# A minibinder against a Micromonosporaceae PAS domain-containing protein

The binder covers two surfaces of its target, a PAS domain-containing protein from Micromonosporaceae: an extended N-terminal strand, and a sheet face where hydrophobic side chains lie among charged ones.

Target sequence: MTHIELSLSPLEPIAVDPLHSWSVPVSSAEESCLVIDASGVIVAASTAWIRLLSVERPSELAGHHVRDVLCLIDFTAAGNELGEAEREQIPPLLALTSKRPARGLLRVRGAQGAPSRTLDAVSTPLWQSGQVVGSLSFFAAV

Starting binder, 66 residues: RYYALKIKISVDESDSSDSLARAFDFVLDILDFISSDSSEVSIKGFRKVKKGGKVYYYFLIIFKKN

Computed backbone of the complex, before any changes:
């Protein structure tokens, strides 16, 4: 049985750096999650995310653009690599450009003969002073 | 003026397959509703807890009401 509770309250304004505030929890999170900055550069990723994506060099993730870390492929049987315009439409990046939560499926080629994976991603912008400074994303294998 | 919306979703552990994806579906529906008269909508907190044969998902949503 599913049960849902909602609670709404006013919030005092807080000048907090959301990239910093999330980097530590994401690094220790049990779920597959990722923080990128406004340029799409990875700030932090959970261990579960690293395993889910079969990342070969996890110590080198930070400072790399998420499109360069993921080998994104289309949903055809051939699994062709996505073009640059299509790569910009994945939820972590779409949340940056749309300034809205984004959700979508993406497909990644596995490393070293690992099978390709289909992922359901939910992404949300991180706001500071009326500007999107990054996004926070959660991933689940389909 | 900013608001915090806390969402707690509980699911029986026997039904927990894909429960995170279903929880995200519900949360995004709520975010779509809020966005009609709000801005700077974001998920600022997420927590999963297994307790007493249930899985709990907690979401913290922050938004600015127009």

Every structure and binding verdict here is computed, not measured. The binder's first strand pairs with the target's N-terminal strand, while its helix and second strand lie over the sheet face. Each candidate is made from the incumbent, the best design so far, and its substitutions carry forward only if it replaces that design.

## The paired strand and the start of the second strand

For alanine 4 to isoleucine, isoleucine 9 to glutamate and phenylalanine 63 to leucine together, the predicted verdict is strongly unfavorable. In the incumbent, Ala4 pairs its backbone with target Ser9, while Ile9 and third-strand Phe63 rest against target Ile4 and Leu8, respectively. The candidate cannot be placed reliably. A charge beside Ile4 is a plausible cost, but the three effects cannot be separated.

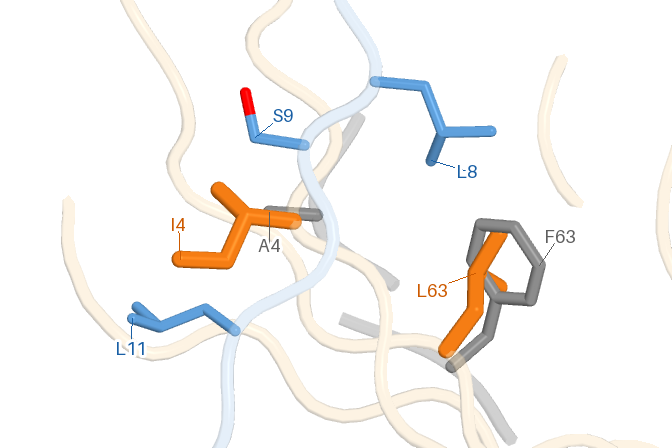
Alanine 4 to isoleucine and phenylalanine 63 to leucine, with old side chains gray, new ones orange, and target Leu8, Ser9 and Leu11 blue. In every panel, a dashed line is a polar contact in that particular model; the text goes by what most predictions agree on, which may be fewer bonds.

Modelled with the target, the candidate combining phenylalanine 26 to tyrosine, glutamate 40 to tyrosine and serine 42 to lysine seems a much weaker binder. Originally, helix residue Phe26 meets target Ile4, loop residue Glu40 meets target Trp127, and second-strand Ser42 grazes target Thr124, Pro125 and Trp127. No dependable complex emerges, perhaps because two larger side chains crowd Trp127.

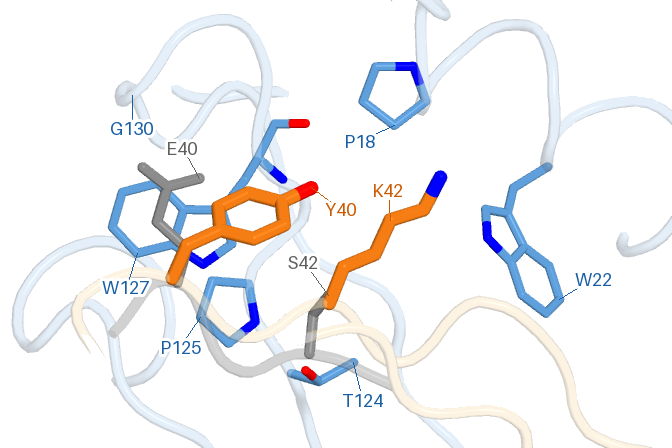
Serine 42 to lysine and glutamate 40 to tyrosine, overlaid on the earlier pose near target Thr124, Pro125 and Trp127.

The model suggests that serine 42 to glycine alone loosens binding. Although the serine only brushes the target, removing its side chain leaves the binder's position uncertain. Glycine's flexibility may unsettle the second strand.

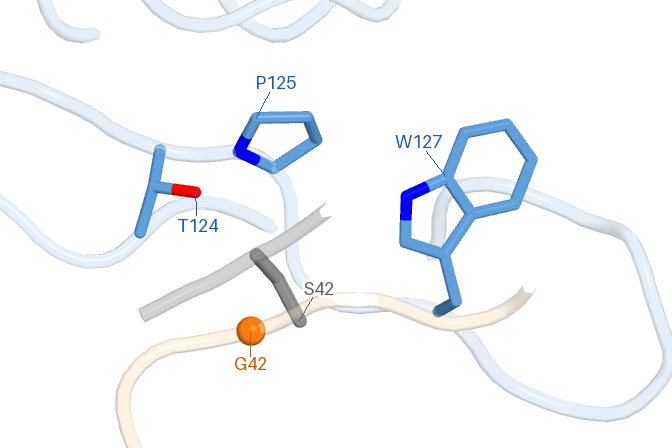
Serine 42 to glycine beside target Thr124, Pro125 and Trp127.

With serine 10 to threonine, the binder gains predicted affinity and becomes the incumbent. This first-strand position keeps its backbone pairing with target His3 but gives up an additional hydrogen bond to it. Nearby, binder Lys8 gains a salt bridge to target Glu5, and binder Asp12 gains backbone pairing with target Met1. Beta-branched threonine favors extended backbones and may steady the paired strands.

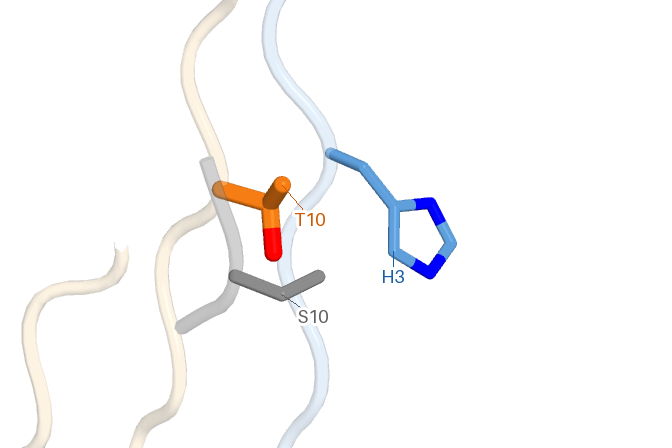
Serine 10 to threonine opposite target His3.

## The helix and second strand on the sheet face

The predicted affinity with leucine 28 to valine exceeds the incumbent's, so the substitution is kept. Leucine at this helix position touches target Arg103, whereas valine touches both Arg103 and Val122. Binder Phe24 trades target Arg103 for Phe138 and Phe139, and binder Val41 reaches target Pro101, although the new pairing with target Met1 lapses. The shorter side chain may let the helix settle closer to the sheet.

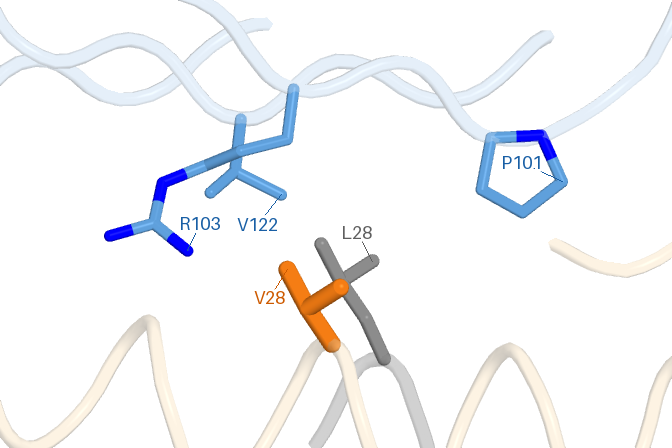
Leucine 28 to valine among target Pro101, Arg103 and Val122.

For phenylalanine 46 to valine, the computed verdict is strongly unfavorable. The phenylalanine extends from the second strand to target Glu31 and Phe138, and without it no reliable binding mode is found. Valine suits a strand but is probably too short to fill the ring's place.

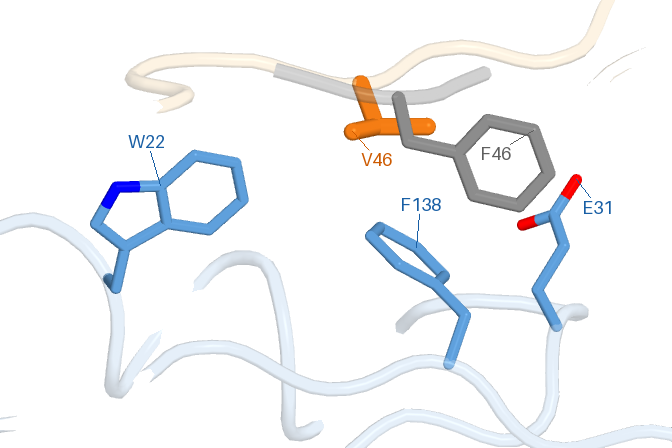
Phenylalanine 46 to valine near target Trp22, Glu31 and Phe138.

The candidate with tyrosine 2 to phenylalanine, lysine 6 to glutamate and alanine 21 to arginine appears to be a weaker binder when modelled. Both first-strand positions keep their backbone pairing, though the ring at position 2 moves from target Leu11 to Pro13. On the helix, Arg21 forms a salt bridge with target Asp120, which alanine hardly reaches, while binder Phe24 loses Asp120 and binder Leu20 loses target Ala140. Disturbed packing may outweigh the new bridge, but no single substitution can be blamed.

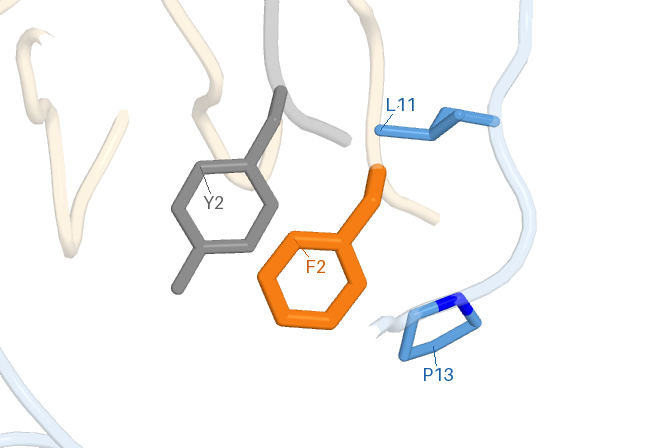
Tyrosine 2 to phenylalanine beside target Leu11 and Pro13.

The modelled complex suggests that isoleucine 43 to histidine greatly loosens binding. Second-strand Ile43 lies against target Thr124 and Phe138, with a backbone hydrogen bond to Thr124. Histidine instead meets target Leu126 and Trp127, the binder shifts, and its Lys8 loses the salt bridge to target Glu5. A polar ring seems ill suited to this largely hydrophobic site.

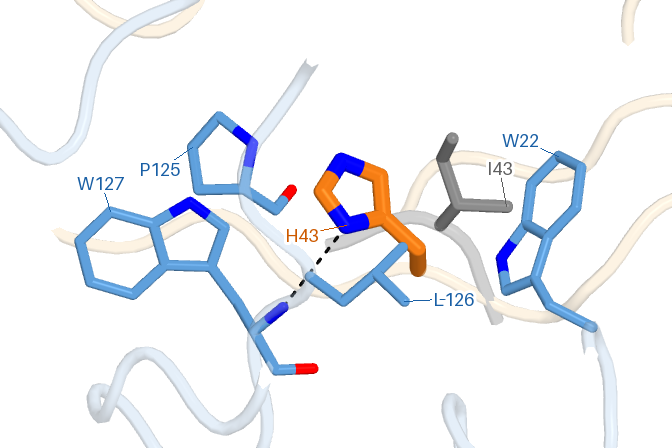
Isoleucine 43 to histidine, with the old binder overlaid on the new pose near target Trp22, Leu126 and Trp127.

With aspartate 25 to serine, the binder loses predicted affinity. Asp25 links the helix to target Arg103 through a salt bridge, whereas the short, neutral serine scarcely reaches it. Binder Val41 also leaves target Pro101, but the missing charge pair is the simplest explanation.

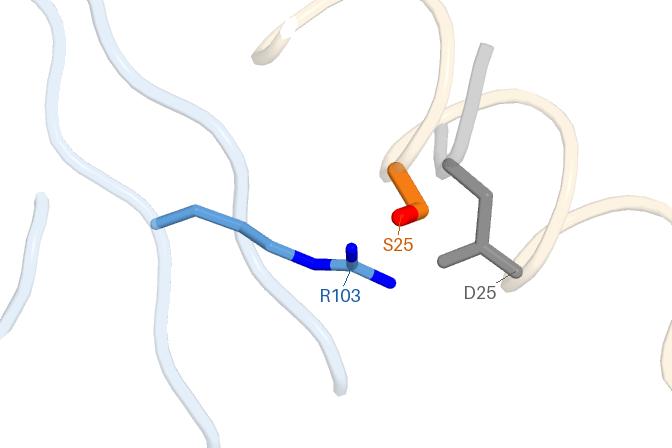
Aspartate 25 to serine facing target Arg103.

## Side chains along the paired strand and around the sheet

Expected affinity with leucine 5 to tyrosine, isoleucine 7 to tyrosine and phenylalanine 26 to leucine trails the incumbent's by a wide margin. The original residues cover the target's N-terminal strand: Leu5 on target Leu8, Ile7 on target Leu6, and Phe26 on target Thr2 and Ile4. The candidate has no trustworthy placement. Two bulky tyrosines may not fit this aliphatic row, though losing the helix's ring could also matter.

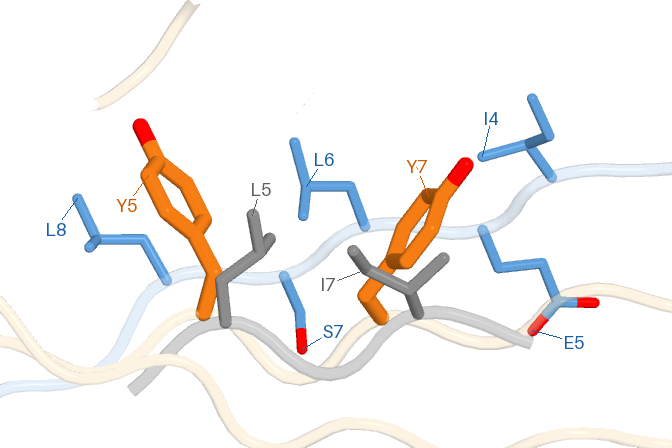
Leucine 5 to tyrosine and isoleucine 7 to tyrosine along target Ile4 through Leu8.

For phenylalanine 46 to tyrosine, the predicted verdict is strongly unfavorable. The ring stays on target Glu31 and adds a hydrogen bond to it, but exchanges target Phe138 for Trp22. Binder Leu20, Phe24 and Val41 lose their respective contacts with target Ala140, Asp120 and Pro101. In this background, the new polar contacts, including a salt bridge from binder Lys48 to target Glu30, apparently cannot offset the altered packing.

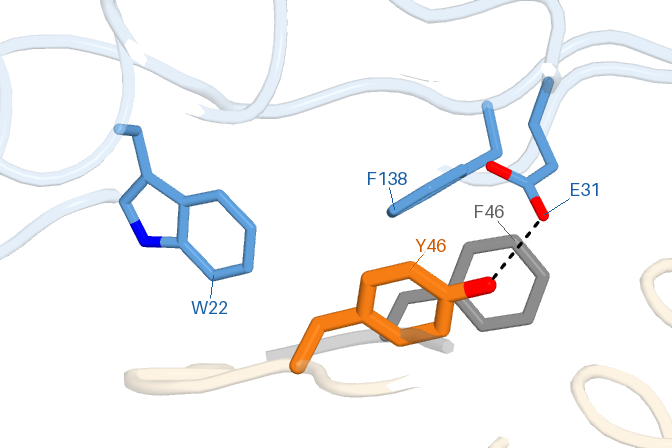
Phenylalanine 46 to tyrosine among target Trp22, Glu31 and Phe138.

Leucine 5 to threonine gives a seemingly weaker binder in the model. Threonine hydrogen-bonds to the backbone of target Ser7 but gives up leucine's packing against target Leu8, and binder Asp15 loses a hydrogen bond to target Met1. Hydrophobic cover appears to be worth more here than the new polar bond.

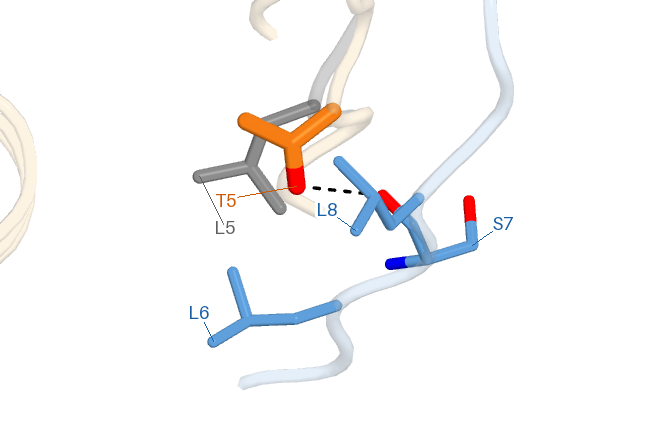
Leucine 5 to threonine opposite target Leu6, Ser7 and Leu8.

The computed complex suggests that alanine 21 to isoleucine loosens binding. Alanine makes little contact from the helix, while isoleucine reaches target Val122, Phe139 and Ala140. However, binder Leu20 and Phe24 lose target Ala140 and Asp120, just as in the candidate carrying Arg21. Bulk at this position may displace its neighbors.

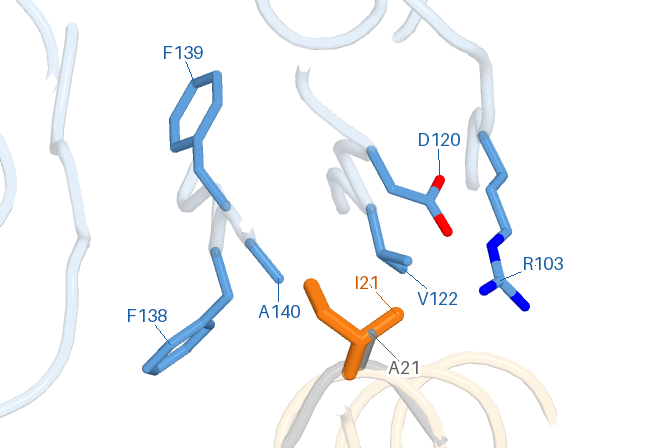
Alanine 21 to isoleucine, with the old binder overlaid on the new pose near target Asp120, Val122, Phe139 and Ala140.

With lysine 48 to leucine, predicted affinity falls sharply. Second-strand Lys48 lies against target Glu31, next to Glu30, and the leucine candidate finds no convincing pose. This acidic loop probably prefers a positive side chain to a purely hydrophobic one.

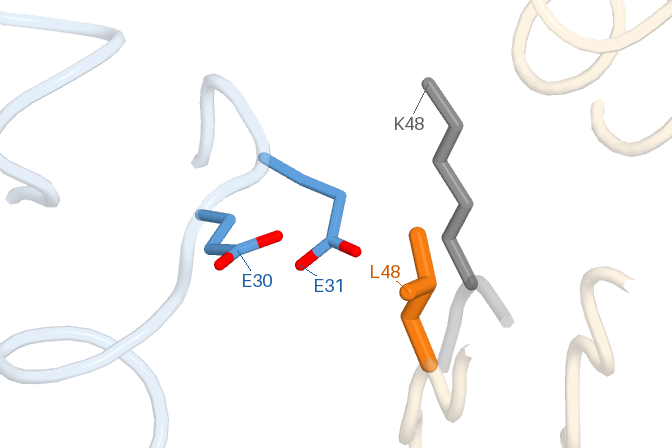
Lysine 48 to leucine beside target Glu30 and Glu31.

Computed affinity with leucine 20 to glutamate, serine 42 to threonine and phenylalanine 46 to tyrosine exceeds the incumbent's, and all three carry forward. Each keeps its predecessor's contacts: Glu20 on the helix touches target Ala140, Thr42 hydrogen-bonds to the backbone of target Pro125, and Tyr46 lies against target Glu31 and Phe138. Binder Ile43 gains target Val122 as binder Val28 loses it. Since Tyr46 alone fares badly, one or both companions seem to change how it is accommodated, but the contacts do not reveal which.

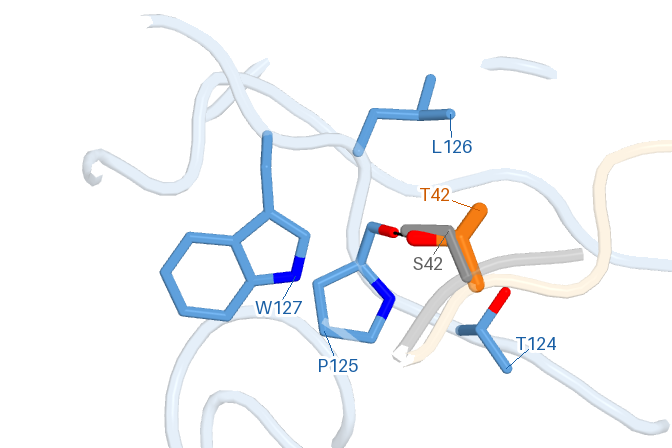
Serine 42 to threonine alongside target Thr124 through Trp127.

## The helix flank, the loop and neighboring strands

For phenylalanine 26 to tyrosine alone, the predicted verdict is neutral, and the incumbent stays. The ring remains on target Ile4 and also touches Thr2, while target Trp22 exchanges binder Lys44 for Lys6 and Tyr58. The hydroxyl seems tolerated, which casts suspicion on positions 40 and 42 in the earlier candidate carrying Tyr26, although the background differs.

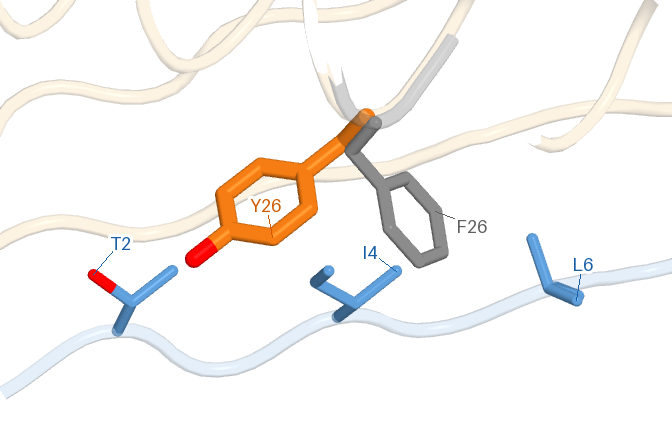
Phenylalanine 26 to tyrosine near target Thr2, Ile4 and Leu6.

Modelled in complex, the valine 41 to histidine candidate seems a far weaker binder. This loop valine only skims target Pro101, Thr124, Pro125 and Trp127, yet its replacement leaves no reliable pose. Such light contacts do not explain the loss, though histidine might crowd the site or reshape the loop.

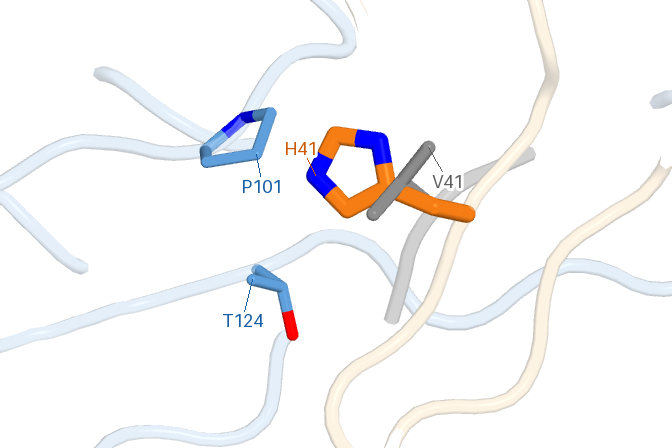
Valine 41 to histidine, overlaid on the earlier pose beside target Pro101 and Thr124.

The model suggests that aspartate 32 to glutamate with lysine 44 to leucine tightens binding, and both join the incumbent. Helix position 32 has no consistent target contact in either form. On the second strand, Lys44 touches target Trp22 and Leu126, while leucine keeps only Trp22. Leucine may suit that aromatic surface and glutamate may stabilize the helix, but neither is tested alone.

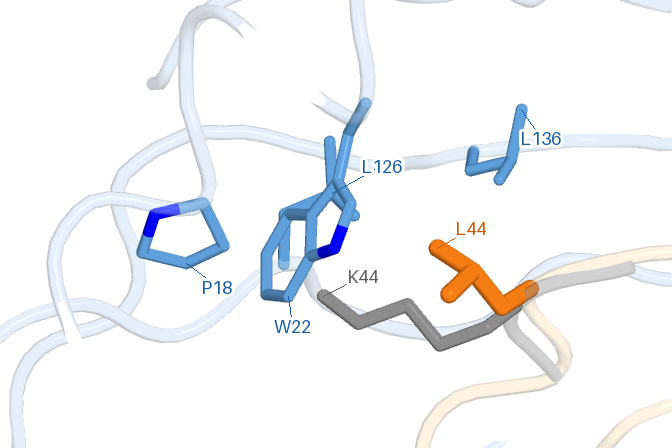
Lysine 44 to leucine among target Pro18, Trp22, Leu126 and Leu136.

With isoleucine 7 to lysine and glutamate 40 to asparagine, the binder loses much of its predicted affinity. In the incumbent, Ile7 rests on target Leu6 and Glu40 on target Trp127, whereas the candidate's placement is uncertain. A charge in the first strand's hydrophobic row is a likely cost, though the loop substitution may contribute.

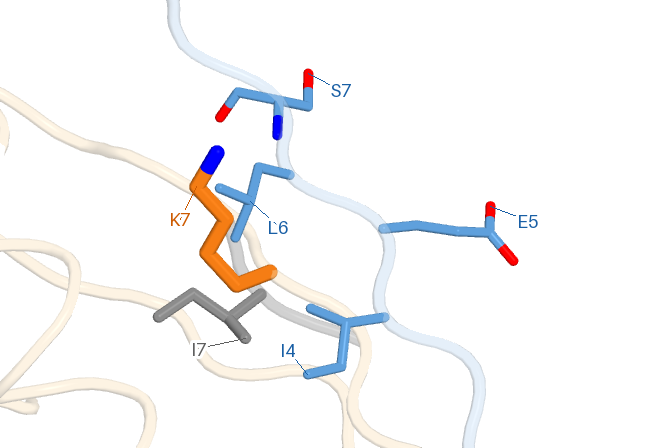
Isoleucine 7 to lysine, overlaid on the earlier pose along target Ile4 through Ser7.

## The whole interface

The best design carries serine 10 to threonine, leucine 20 to glutamate, leucine 28 to valine, aspartate 32 to glutamate, serine 42 to threonine, lysine 44 to leucine and phenylalanine 46 to tyrosine. It is predicted to bind far better than the starting binder, with a confidently modelled interface.

Final sequence: RYYALKIKITVDESDSSDSEARAFDFVVDILEFISSDSSEVTILGYRKVKKGGKVYYYFLIIFKKN

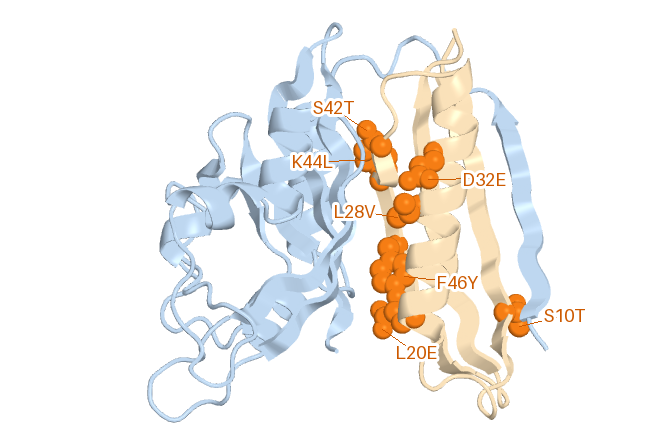
The final complex, with the target pale blue, the binder pale orange, and side chains that differ from the start as orange spheres.

Along the target's N-terminal strand, the predictions favor continuous backbone pairing, with threonine at binder position 10. Aliphatic residues at binder positions 5, 7 and 9 cover target Leu8, Leu6 and Ile4, backed by aromatic rings at 26 and 63.

On the sheet face, they favor a helix with a small residue at 21, Phe24 against the sheet, an aspartate at 25 for target Arg103, and a compact valine at 28. The preferred second strand has hydrophobic Ile43 over target Val122, Thr124 and Phe138, an aromatic ring at 46 that stays on Phe138, and Lys48 beside the target's acidic loop. Binder Glu20, Glu32, Thr42, Leu44 and Tyr46 are supported only in combination.

The predictions argue against polar or charged residues in the first strand's hydrophobic row, bulk at 21, glycine at 42, histidine at 41 or 43, and removing the charges at 25 or 48. They also disfavor gaining a hydrogen bond or salt bridge at the cost of established packing.